# A nanobody against a Xanthomonas Knr4/Smi1-like protein

A tyrosine on a loop between helical stretches marks this site on a Knr4/Smi1-like domain-containing protein from an unclassified Xanthomonas. The starting nanobody reached it with all three of its binding loops, CDR1, CDR2 and CDR3. Structures and changes in binding described here were all predicted, never measured.

Target sequence: MDIDLATVHPGLVDAWNFTRENYPKKVACDLEPLKKIEKDCDAAFPADYLAFMGKYGGLQMRFDDPRRLLVEYSIAGNLTREACHLASIMSSKAVLEWYLRLSRPDEHYENIGARIPAKTVPIGVTEAGGEYYLIDLSDRSHGTIWRMAPENHGTWCSEGNAFLGLAAGSFTKLLTKLVTEDDLAAGKMRER

Starting nanobody: QVQLVESGGGSVQAGGSLRLSCAASGSTSSIFEMGWFRQAPGKEREGVAALFVGKGKTYYANSVKGRFTVSLDNAKNTVYLQMNSLKPEDTALYYCAAKLDDPDDGGGFDFFNYWGQGTQVTVSA

This is the structural model for those sequences.
Amino acid sequence: MDIDLATVHPGLVDAWNFTRENYPKKVACDLEPLKKIEKDCDAAFPADYLAFMGKYGGLQMRFDDPRRLLVEYSIAGNLTREACHLASIMSSKAVLEWYLRLSRPDEHYENIGARIPAKTVPIGVTEAGGEYYLIDLSDRSHGTIWRMAPENHGTWCSEGNAFLGLAAGSFTKLLTKLVTEDDLAAGKMRER
Amino acid sequence: QVQLVESGGGSVQAGGSLRLSCAASGSTSSIFEMGWFRQAPGKEREGVAALFVGKGKTYYANSVKGRFTVSLDNAKNTVYLQMNSLKPEDTALYYCAAKLDDPDDGGGFDFFNYWGQGTQVTVSA
């Protein structure tokens, strides 16, 4: 599969050029960290995500060009929608680092299990950190992108995962849904 | 490992100027990028200006370009935000933030690791 950022979302080309200029190691396009994750959780990444990571390596939004997307939450049967930030598509090395940190019990909290759902992988974050976009590798929801809000203290739940937001049905759709501040002011939000 | 303390906020008439300071202490040699952010009441936090420490390259939000200048004094480990031609819409709590170099990735972290407590700027019409 080939992916062309200029076709998928022309507005992200400038963000990738900014990334290449200021974060050159994030665009190294090394897939080996992702293969380690596939082996560790016995699941495969979607082809569109692998194509992006192999071609572009990562994407760091400018601090002053926030990108947002509509994220859908179902809490107690009630559907709510929230415009949420995405500041970075992490490099493969950062993805591996955070996958290992979040998919395993912390050494200080022996009785606490993984802090992300099984077979999910953190691939994106907000400017302040602590909020993750997870790509789902499970058979049930393969390729779905979830947003995990920071524990609220405590809005996520390691059991049941009740506070996951639906960000996109695939990585490619995640990219197409991103809007700028100007787009948001003009009422240009993609629902799906 | 890094502490950021903002100062220089205050009240000013439209068209006036203010200079904000952000003093960094601790393991400051690991700082990759310094940023200024602001949050007005009822609004989300937004980026204002940033400086990449190594190359000294600066970036500005379109809303402040030509009016605000970010600079670094390495000797004092202090980042400044010179704000000229201030407008009422510049009224906000201004935060300094630092993004560290990621030793595992060899580039900046994907998020700002440290944030100051903020300094208030109020611009009267």
């Amino acid at each position: 599969m080939d992916i062309d950022l200029a076709t998928v979302h022309p507005g992200l080309v400038d963000a990738w050029n900014f990334t290449r200029e200021n974060y050159p190691k994030k665009v190294a396009c090394d897939l080996e960290p992702l293969k380690k994750i596939e082996k560790d959780c016995d699941a495969a990444f979607p082809a569109d995500y692998l194509a992006f990571m192999g071609k572009y390596g990562g994407l760091q939004m400018r601090f002053d060009d926030p990108r947002r997307l509509l994220v859908e939450y179902s809490i107690a049967g009630n559907l709510t929608r929230e415009a949420c930030h995405l500041a970075s598509i992490m490099s493969s090395k950062a993805v591996l680092e955070w996958y290992l940190r979040l998919s395993r019990p912390d050494e200080h909290y022996e009785n606490i299990g993984a802090r992300i759902p099984a077979k999910t992988v953190p691939i994106g974050v907000t400017e302040a950190g602590g909020e993750y976009y997870l790509i789902d590798l499970s058979d049930r929801s393969h390729g779905t992108i979830w947003r995990m809000a920071p524990e609220n203290h405590g809005t996520w739940c390691s059991e049941g995962n009740a506070f996951l937001g639906l960000a996109a049905g695939s990585f490619t759709k995640l990219l197409t849904k991103l809007v700028t501040e100007d787009d948001l002011a003009a009422g240009k939000m993609r629902e799906r | 490992q890094v502490q950021l303390v903002e100062s220089g906020g205050g009240s000013v008439q439209a068209g006036g100027s203010l200079r904000l300071s952000c003093a960094a202490s601790g393991s400051t040699s690991s700082i990759f990028e310094m940023g200024w952010f602001r949050q007005a009441p009822g609004k989300e936090r937004e980026g204002v200006a940033a400086l990449f420490v190594g190359k000294g390259k600066t970036y500005y939000a379109n809303s402040v370009k030509g009016r605000f200048t970010v600079s670094l004094d390495n000797a004092k480990n202090t980042v400044y935000l010179q704000m000229n031609s201030l407008k009422p819409e510049d009224t906000a709590l201004y935060y300094c933030a630092a993004k560290l170099d990621d030793p595992d990735d060899g580039g900046g972290f994907d998020f700002f690791n440290y944030w100051g407590q903020g300094t208030q700027v109020t611009v009267s019409a």

Numbering runs sequentially along each chain, without an antibody scheme. Substitutions were always in the binder, and each candidate was compared with the parent sequence, the best design up to that point.

## CDR2 and CDR3 around target Phe63

The first candidate had aspartate in place of Tyr59 and tyrosine in place of both Phe111 and Phe112. In CDR2, Tyr59 had touched target Phe18, Asn22, Arg62 and Phe63. In CDR3, Phe111 had rested on target Trp98, and Phe112 on Glu127. The predicted effect was favorable, and this became the parent sequence. Asp59 hydrogen-bonded to the backbone of target Phe63 and Asp64, perhaps offsetting the latter's like charge. Tyr111 hydrogen-bonded to target Trp98, and Tyr112 reached Phe63, but no single substitution could be credited.

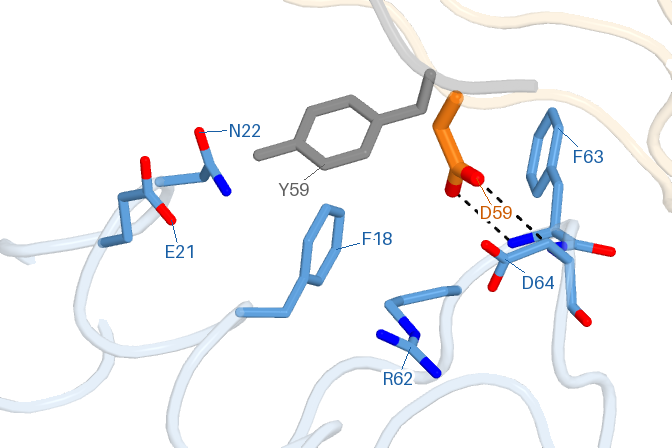
Aspartate (orange, new) in place of Tyr59 (gray, old), with target Phe18, Asn22, Arg62, Phe63 and Asp64 (blue). In every panel, a dashed line is a polar contact in that particular model; the text counts only contacts that most of the models share.

Next came arginine in place of Tyr112, which lay against target Phe63 and shared a backbone hydrogen bond with Glu127. So edited, the binder was predicted to bind far less strongly. It shifted position, and Arg112 only grazed target Glu97. A flexible, charged chain apparently could not replace a ring against Phe63.

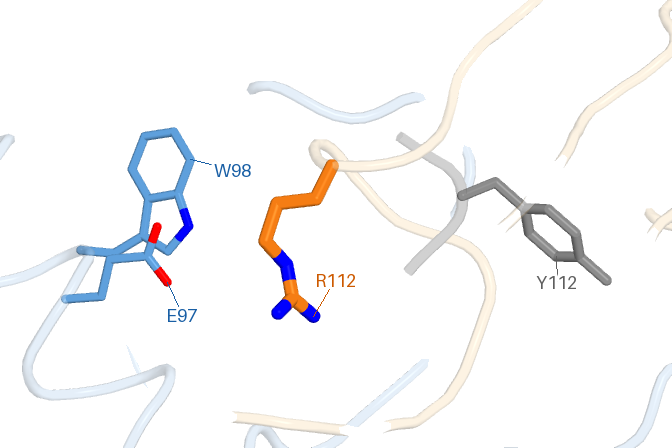
Arginine in place of Tyr112, with target Glu97 and Trp98.

Glutamine in place of Asp59 was combined with phenylalanine in place of Lys99 and tyrosine in place of Asp110. Lys99 had hydrogen-bonded to target Tyr23, while Asp110 had a salt bridge to Lys26 and hydrogen bonds to Ser91. With these present, the modelled hold loosened greatly. The binder moved, Gln59 kept target Phe63, Phe99 found no stable partner, and Tyr110 lay against Met90 and Trp98. The added packing seemingly did not repay the lost polar bonds.

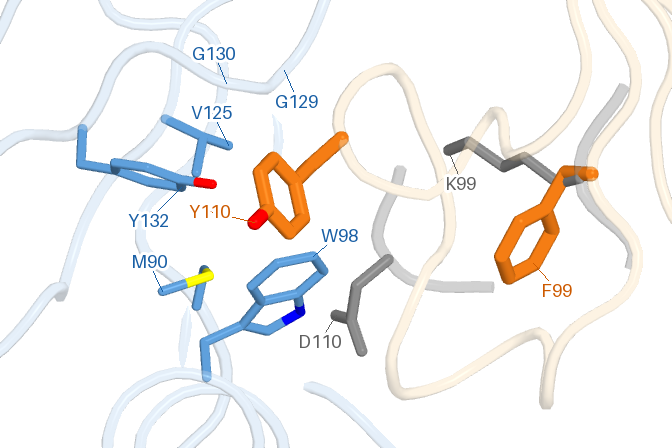
Tyrosine in place of Asp110 and phenylalanine in place of Lys99, with target Met90, Trp98 and Val125.

Another candidate carried tryptophan in place of Phe52, tyrosine in place of Phe109 and asparagine in place of Asp110. Phe52 had covered target Phe18, Asn22 and Tyr23, and Phe109 had leaned on Lys25 and Lys26, the latter being Asp110's partner. This variant was predicted to bind much worse. No reliable pose emerged, so contacts could not explain why.

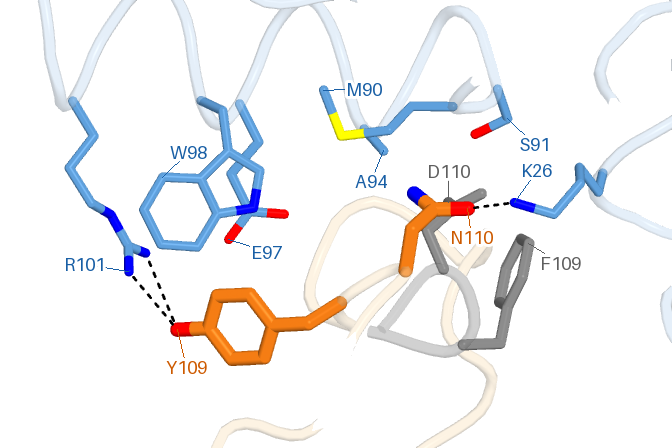
Asparagine in place of Asp110 and tyrosine in place of Phe109, with target Lys26, Met90 and Ser91.

## CDR3 and the edge at target Glu21

Three CDR3 substitutions followed: tyrosine in place of Gly106, tryptophan in place of Phe109 and phenylalanine in place of Tyr112. Gly106 had only brushed the target near Glu97, Phe109 had met Lys25 and Lys26, and Tyr112 had met Phe63 and Glu127. The computed result was favorable, giving a new parent sequence. Tyr106 settled on target Glu97, Trp109 spread across Tyr23, Pro24 and Lys25, and Phe112 kept Phe63 and the backbone bond. The larger rings plausibly covered more surface, though their contributions were not separated.

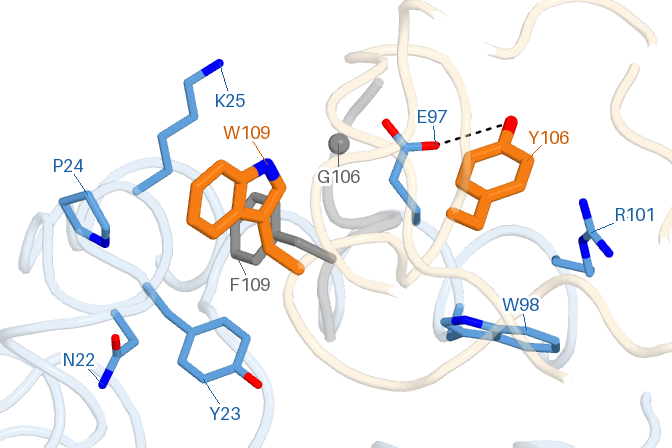
Tryptophan in place of Phe109 and tyrosine in place of Gly106, with target Tyr23, Pro24, Lys25 and Glu97.

Isoleucine in place of Lys55 changed a CDR2 residue that hydrogen-bonded to the backbone of target Glu21. The edited binder was expected to bind less strongly. Ile55 scarcely reached target Asn22, and its hydrocarbon side chain could donate no hydrogen bond, the likely cost.

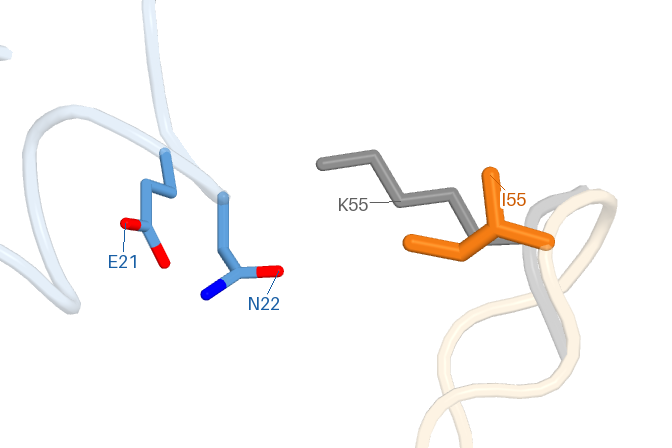
Isoleucine in place of Lys55, with target Glu21 and Asn22.

CDR2 then received leucine in place of Phe52, aspartate in place of Lys55 and glutamate in place of Asp59. The originals had touched target Phe18, Asn22 and Tyr23, then Glu21, then Arg62 and Phe63, respectively. The predicted hold loosened. Leu52 retained only target Asn22, Asp55 had no lasting contact, and Glu59 traded Arg62 for Phe18. Reduced packing and an acid near target Glu21 may both have hurt.

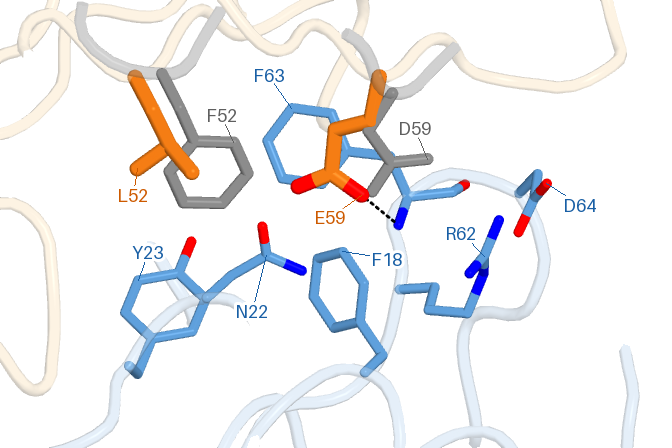
Glutamate in place of Asp59 and leucine in place of Phe52, with target Phe18, Asn22, Tyr23 and Phe63.

## Around target Trp98

Tryptophan in place of Phe52 returned, with histidine in place of Asp110 and asparagine in place of Phe112. The old residues had engaged target Tyr23, Lys26 and Phe63, respectively, among others. The variant was computed to bind far worse. In a shifted pose, Trp52 kept the same partners, His110 moved to target Trp98 and Val125, and Asn112 lost touch. That pointed toward the CDR3 pair without proving it.

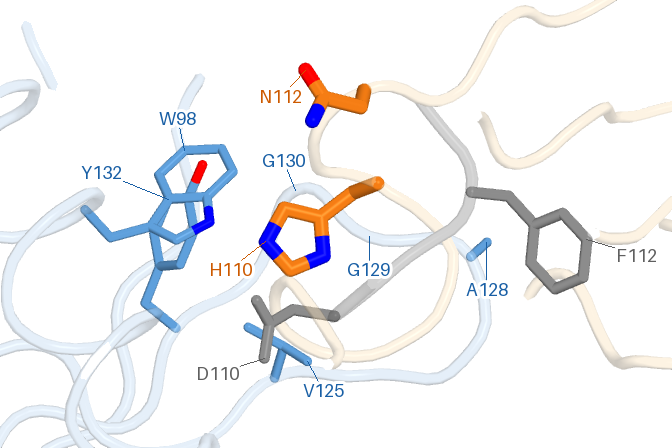
Histidine in place of Asp110 and asparagine in place of Phe112, with target Trp98, Val125 and Ala128.

Phenylalanine in place of Tyr111 removed just a hydroxyl from a residue that hydrogen-bonded to target Trp98 and packed against Val125 and Glu127 to Gly129. Essentially no effect was predicted, and the parent sequence stayed. Phe111 kept most of the packing, suggesting that the hydrogen bond added little.

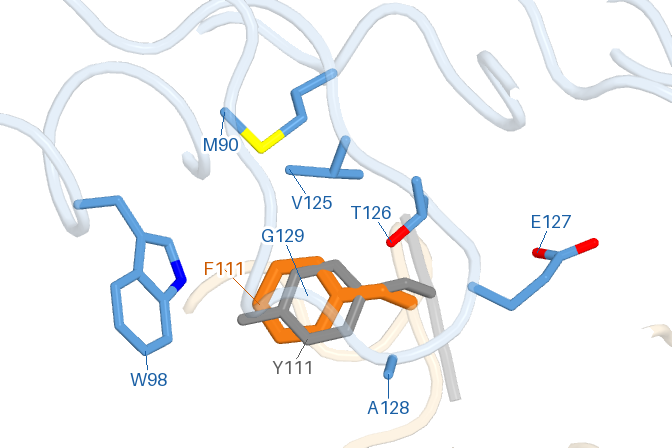
Phenylalanine in place of Tyr111, with target Trp98, Val125, Glu127 and Gly129.

Alanine in place of Tyr111, the ring on target Trp98, came with asparagine in place of Asp59 and glycine in place of Pro103. Asp59 had touched target Arg62 and Phe63, while Pro103 had no steady partner. Modelled binding was far weaker. Ala111 merely skimmed the target around Val125, Asn59 lost its hydrogen bond, and Gly103 grazed Lys25. The missing ring was one likely cause.

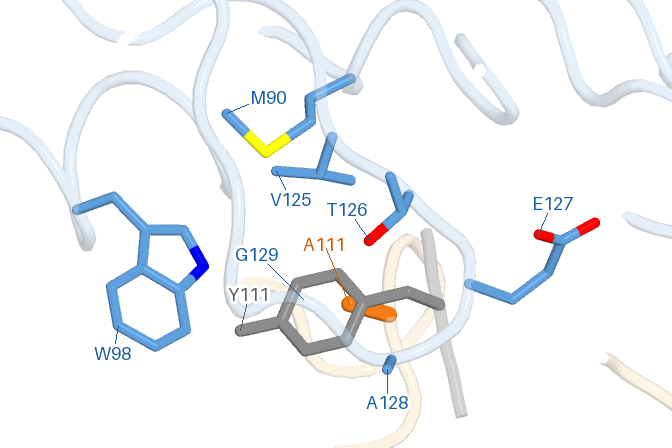
Alanine in place of Tyr111, with target Trp98, Val125 and Glu127.

Proline in place of both Asp59 and Tyr106 accompanied aspartate in place of Tyr111, altering contacts with target Phe63, Glu97 and Trp98, respectively. The expected hold loosened sharply, with no trustworthy pose to inspect. Proline restricts the backbone and aspartate is costly to bury, but both explanations remained conjecture.

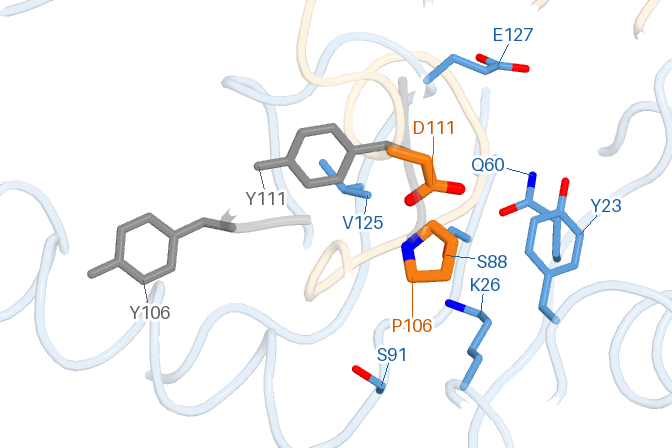
Proline in place of Tyr106 and aspartate in place of Tyr111, with target Ser91, Val125 and Glu127.

## Target Asn22, Tyr23 and their neighbors

Threonine in place of Lys57 changed a CDR2 residue that formed a salt bridge with target Glu21. This variant was predicted to bind better and became the parent sequence. Thr57 both packed against target Asn22 and hydrogen-bonded to it. A short polar side chain may have gained more from this close fit than flexible lysine had from its charge pair.

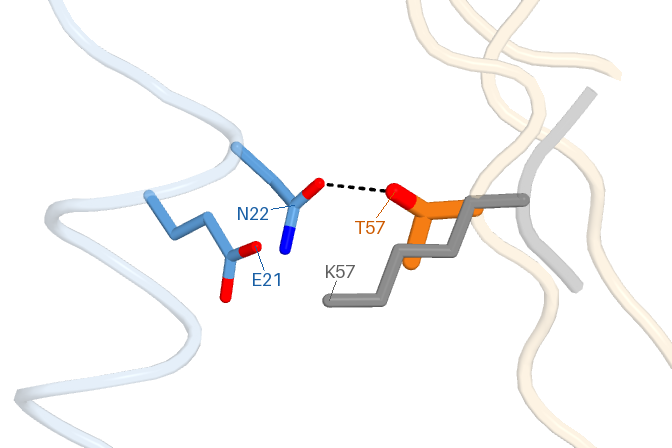
Threonine in place of Lys57, with target Glu21 and Asn22.

The next candidate had leucine in place of Phe52, asparagine in place of Asp59 and threonine in place of Tyr106. Phe52 and Asp59 had both reached target Phe18, and Tyr106 had lain on Glu97. The computed effect was unfavorable. Neither Leu52 nor Asn59 reached target Phe18, and Thr106 only brushed Lys93, so the loss was possibly shared.

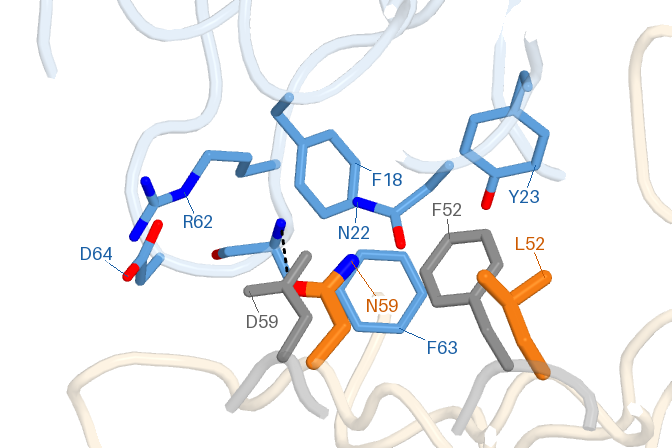
Asparagine in place of Asp59 and leucine in place of Phe52, with target Phe18, Asn22, Tyr23 and Phe63.

Alanine in place of Phe52 was then tried alone, at the ring spanning target Phe18, Asn22 and Tyr23. The binder was predicted to bind far less strongly. Ala52 made no stable contact, presumably because a methyl group could not fill the space beside two aromatic residues.

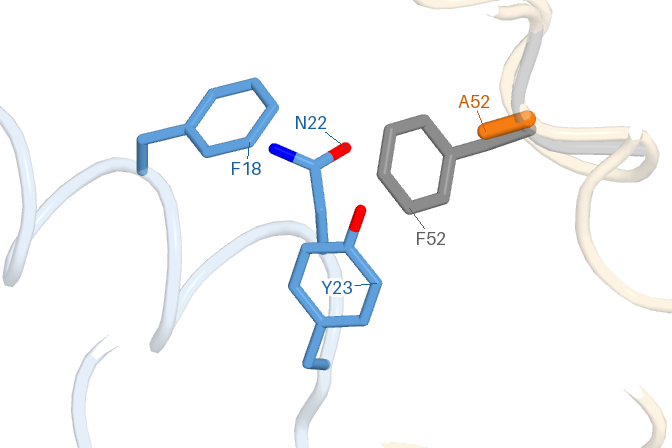
Alanine in place of Phe52, with target Phe18, Asn22 and Tyr23.

Glycine in place of Tyr111 removed the side chain lying against target Trp98 and Val125. With glycine present, the modelled hold loosened greatly. Gly111 had no steady partner, and nearby CDR3 contacts rearranged. Since phenylalanine had been tolerated, the ring appeared to be what mattered, although added flexibility could have contributed.

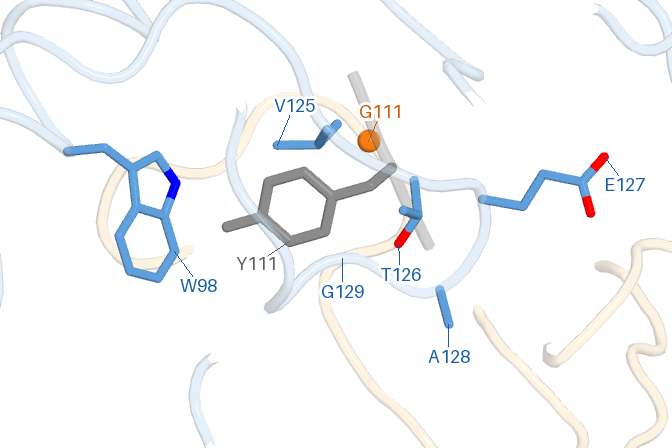
Glycine in place of Tyr111, with target Trp98, Val125 and Glu127.

In CDR1, tryptophan in place of Phe32 enlarged a ring resting on target Tyr23. The variant was expected to bind about equally and was not retained. Trp32 added a hydrogen bond to the backbone of target Asn22, but binder Thr57 lost its contacts there, perhaps canceling the gain.

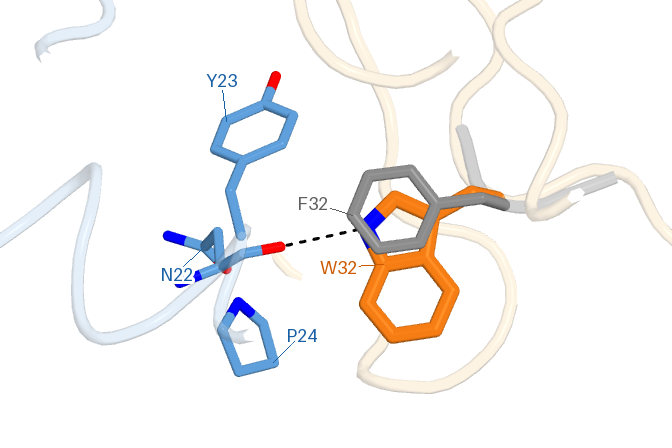
Tryptophan in place of Phe32, with target Asn22, Tyr23 and Pro24.

Glutamine in place of Glu33 was joined by glutamate in place of Asp59 and serine in place of Phe112. Glu33 had hydrogen-bonded to target Tyr23, and the other two had flanked Phe63. The prediction was unfavorable. The binder shifted, and although Gln33 kept its bond, Glu59 lost target Arg62 and Asp64, and Ser112 lost contact. Weaker support around Phe63 was a plausible reason.

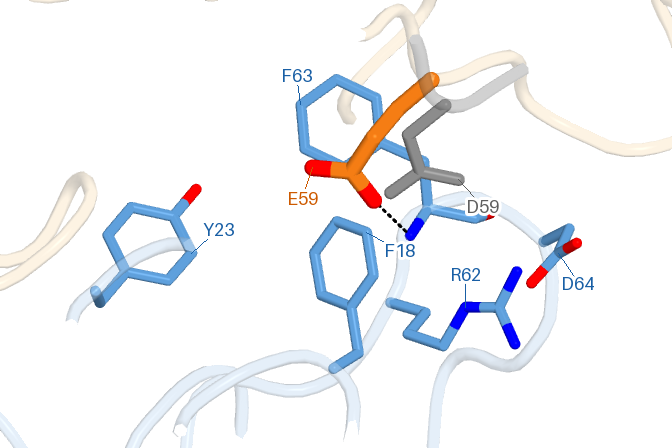
Glutamate in place of Asp59, with target Phe18, Arg62, Phe63 and Asp64.

Lysine in place of Ala50 came with glycine in place of Phe52 and leucine in place of Asp59. Ala50 and Asp59 had bordered target Phe63, and Phe52 had covered Tyr23. Predicted binding was far weaker, and no dependable pose was found. Losing the ring at 52 might have sufficed, given the alanine result.

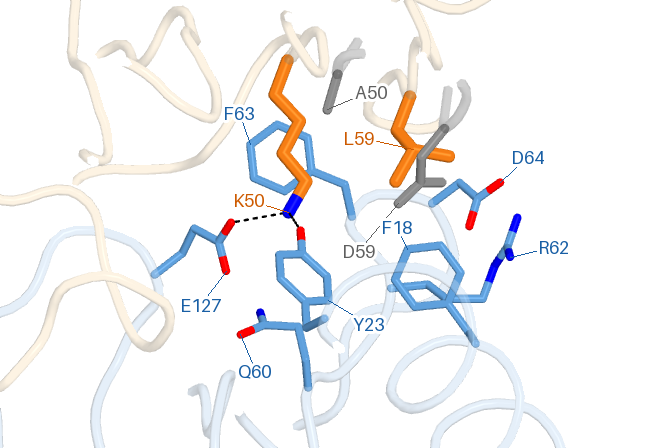
Leucine in place of Asp59 and lysine in place of Ala50, with target Phe18, Tyr23, Arg62 and Phe63.

## The whole interface

The best design carried Thr57, Asp59, Tyr106, Trp109 and Tyr111. It was predicted to bind far better than the start, with a confidently modelled interface.

Final nanobody: QVQLVESGGGSVQAGGSLRLSCAASGSTSSIFEMGWFRQAPGKEREGVAALFVGKGTTDYANSVKGRFTVSLDNAKNTVYLQMNSLKPEDTALYYCAAKLDDPDDYGGWDYFNYWGQGTQVTVSA

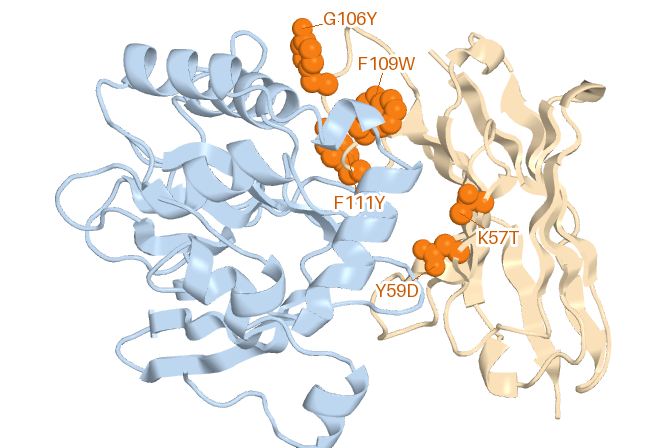
The final complex, with the target pale blue, the binder pale orange and side chains differing from the start as orange spheres.

The predictions favor aromatic rings against this target's aromatic residues: phenylalanine at binder position 52 for Phe18 and Tyr23, and phenylalanine or tyrosine at 111 for Trp98 and at 112 for Phe63. Along the polar edge they favor threonine at 57 for target Asn22 and lysine at 55 for Glu21.

With less certainty, since these were changed only in groups, they favor aspartate at 59 for the target backbone at Phe63, aspartate at 110 for Lys26 and Ser91, and large rings at 106 and 109. They argue against shrinking 52 or 111 to a minimal side chain, arginine at 112, and isoleucine at 55.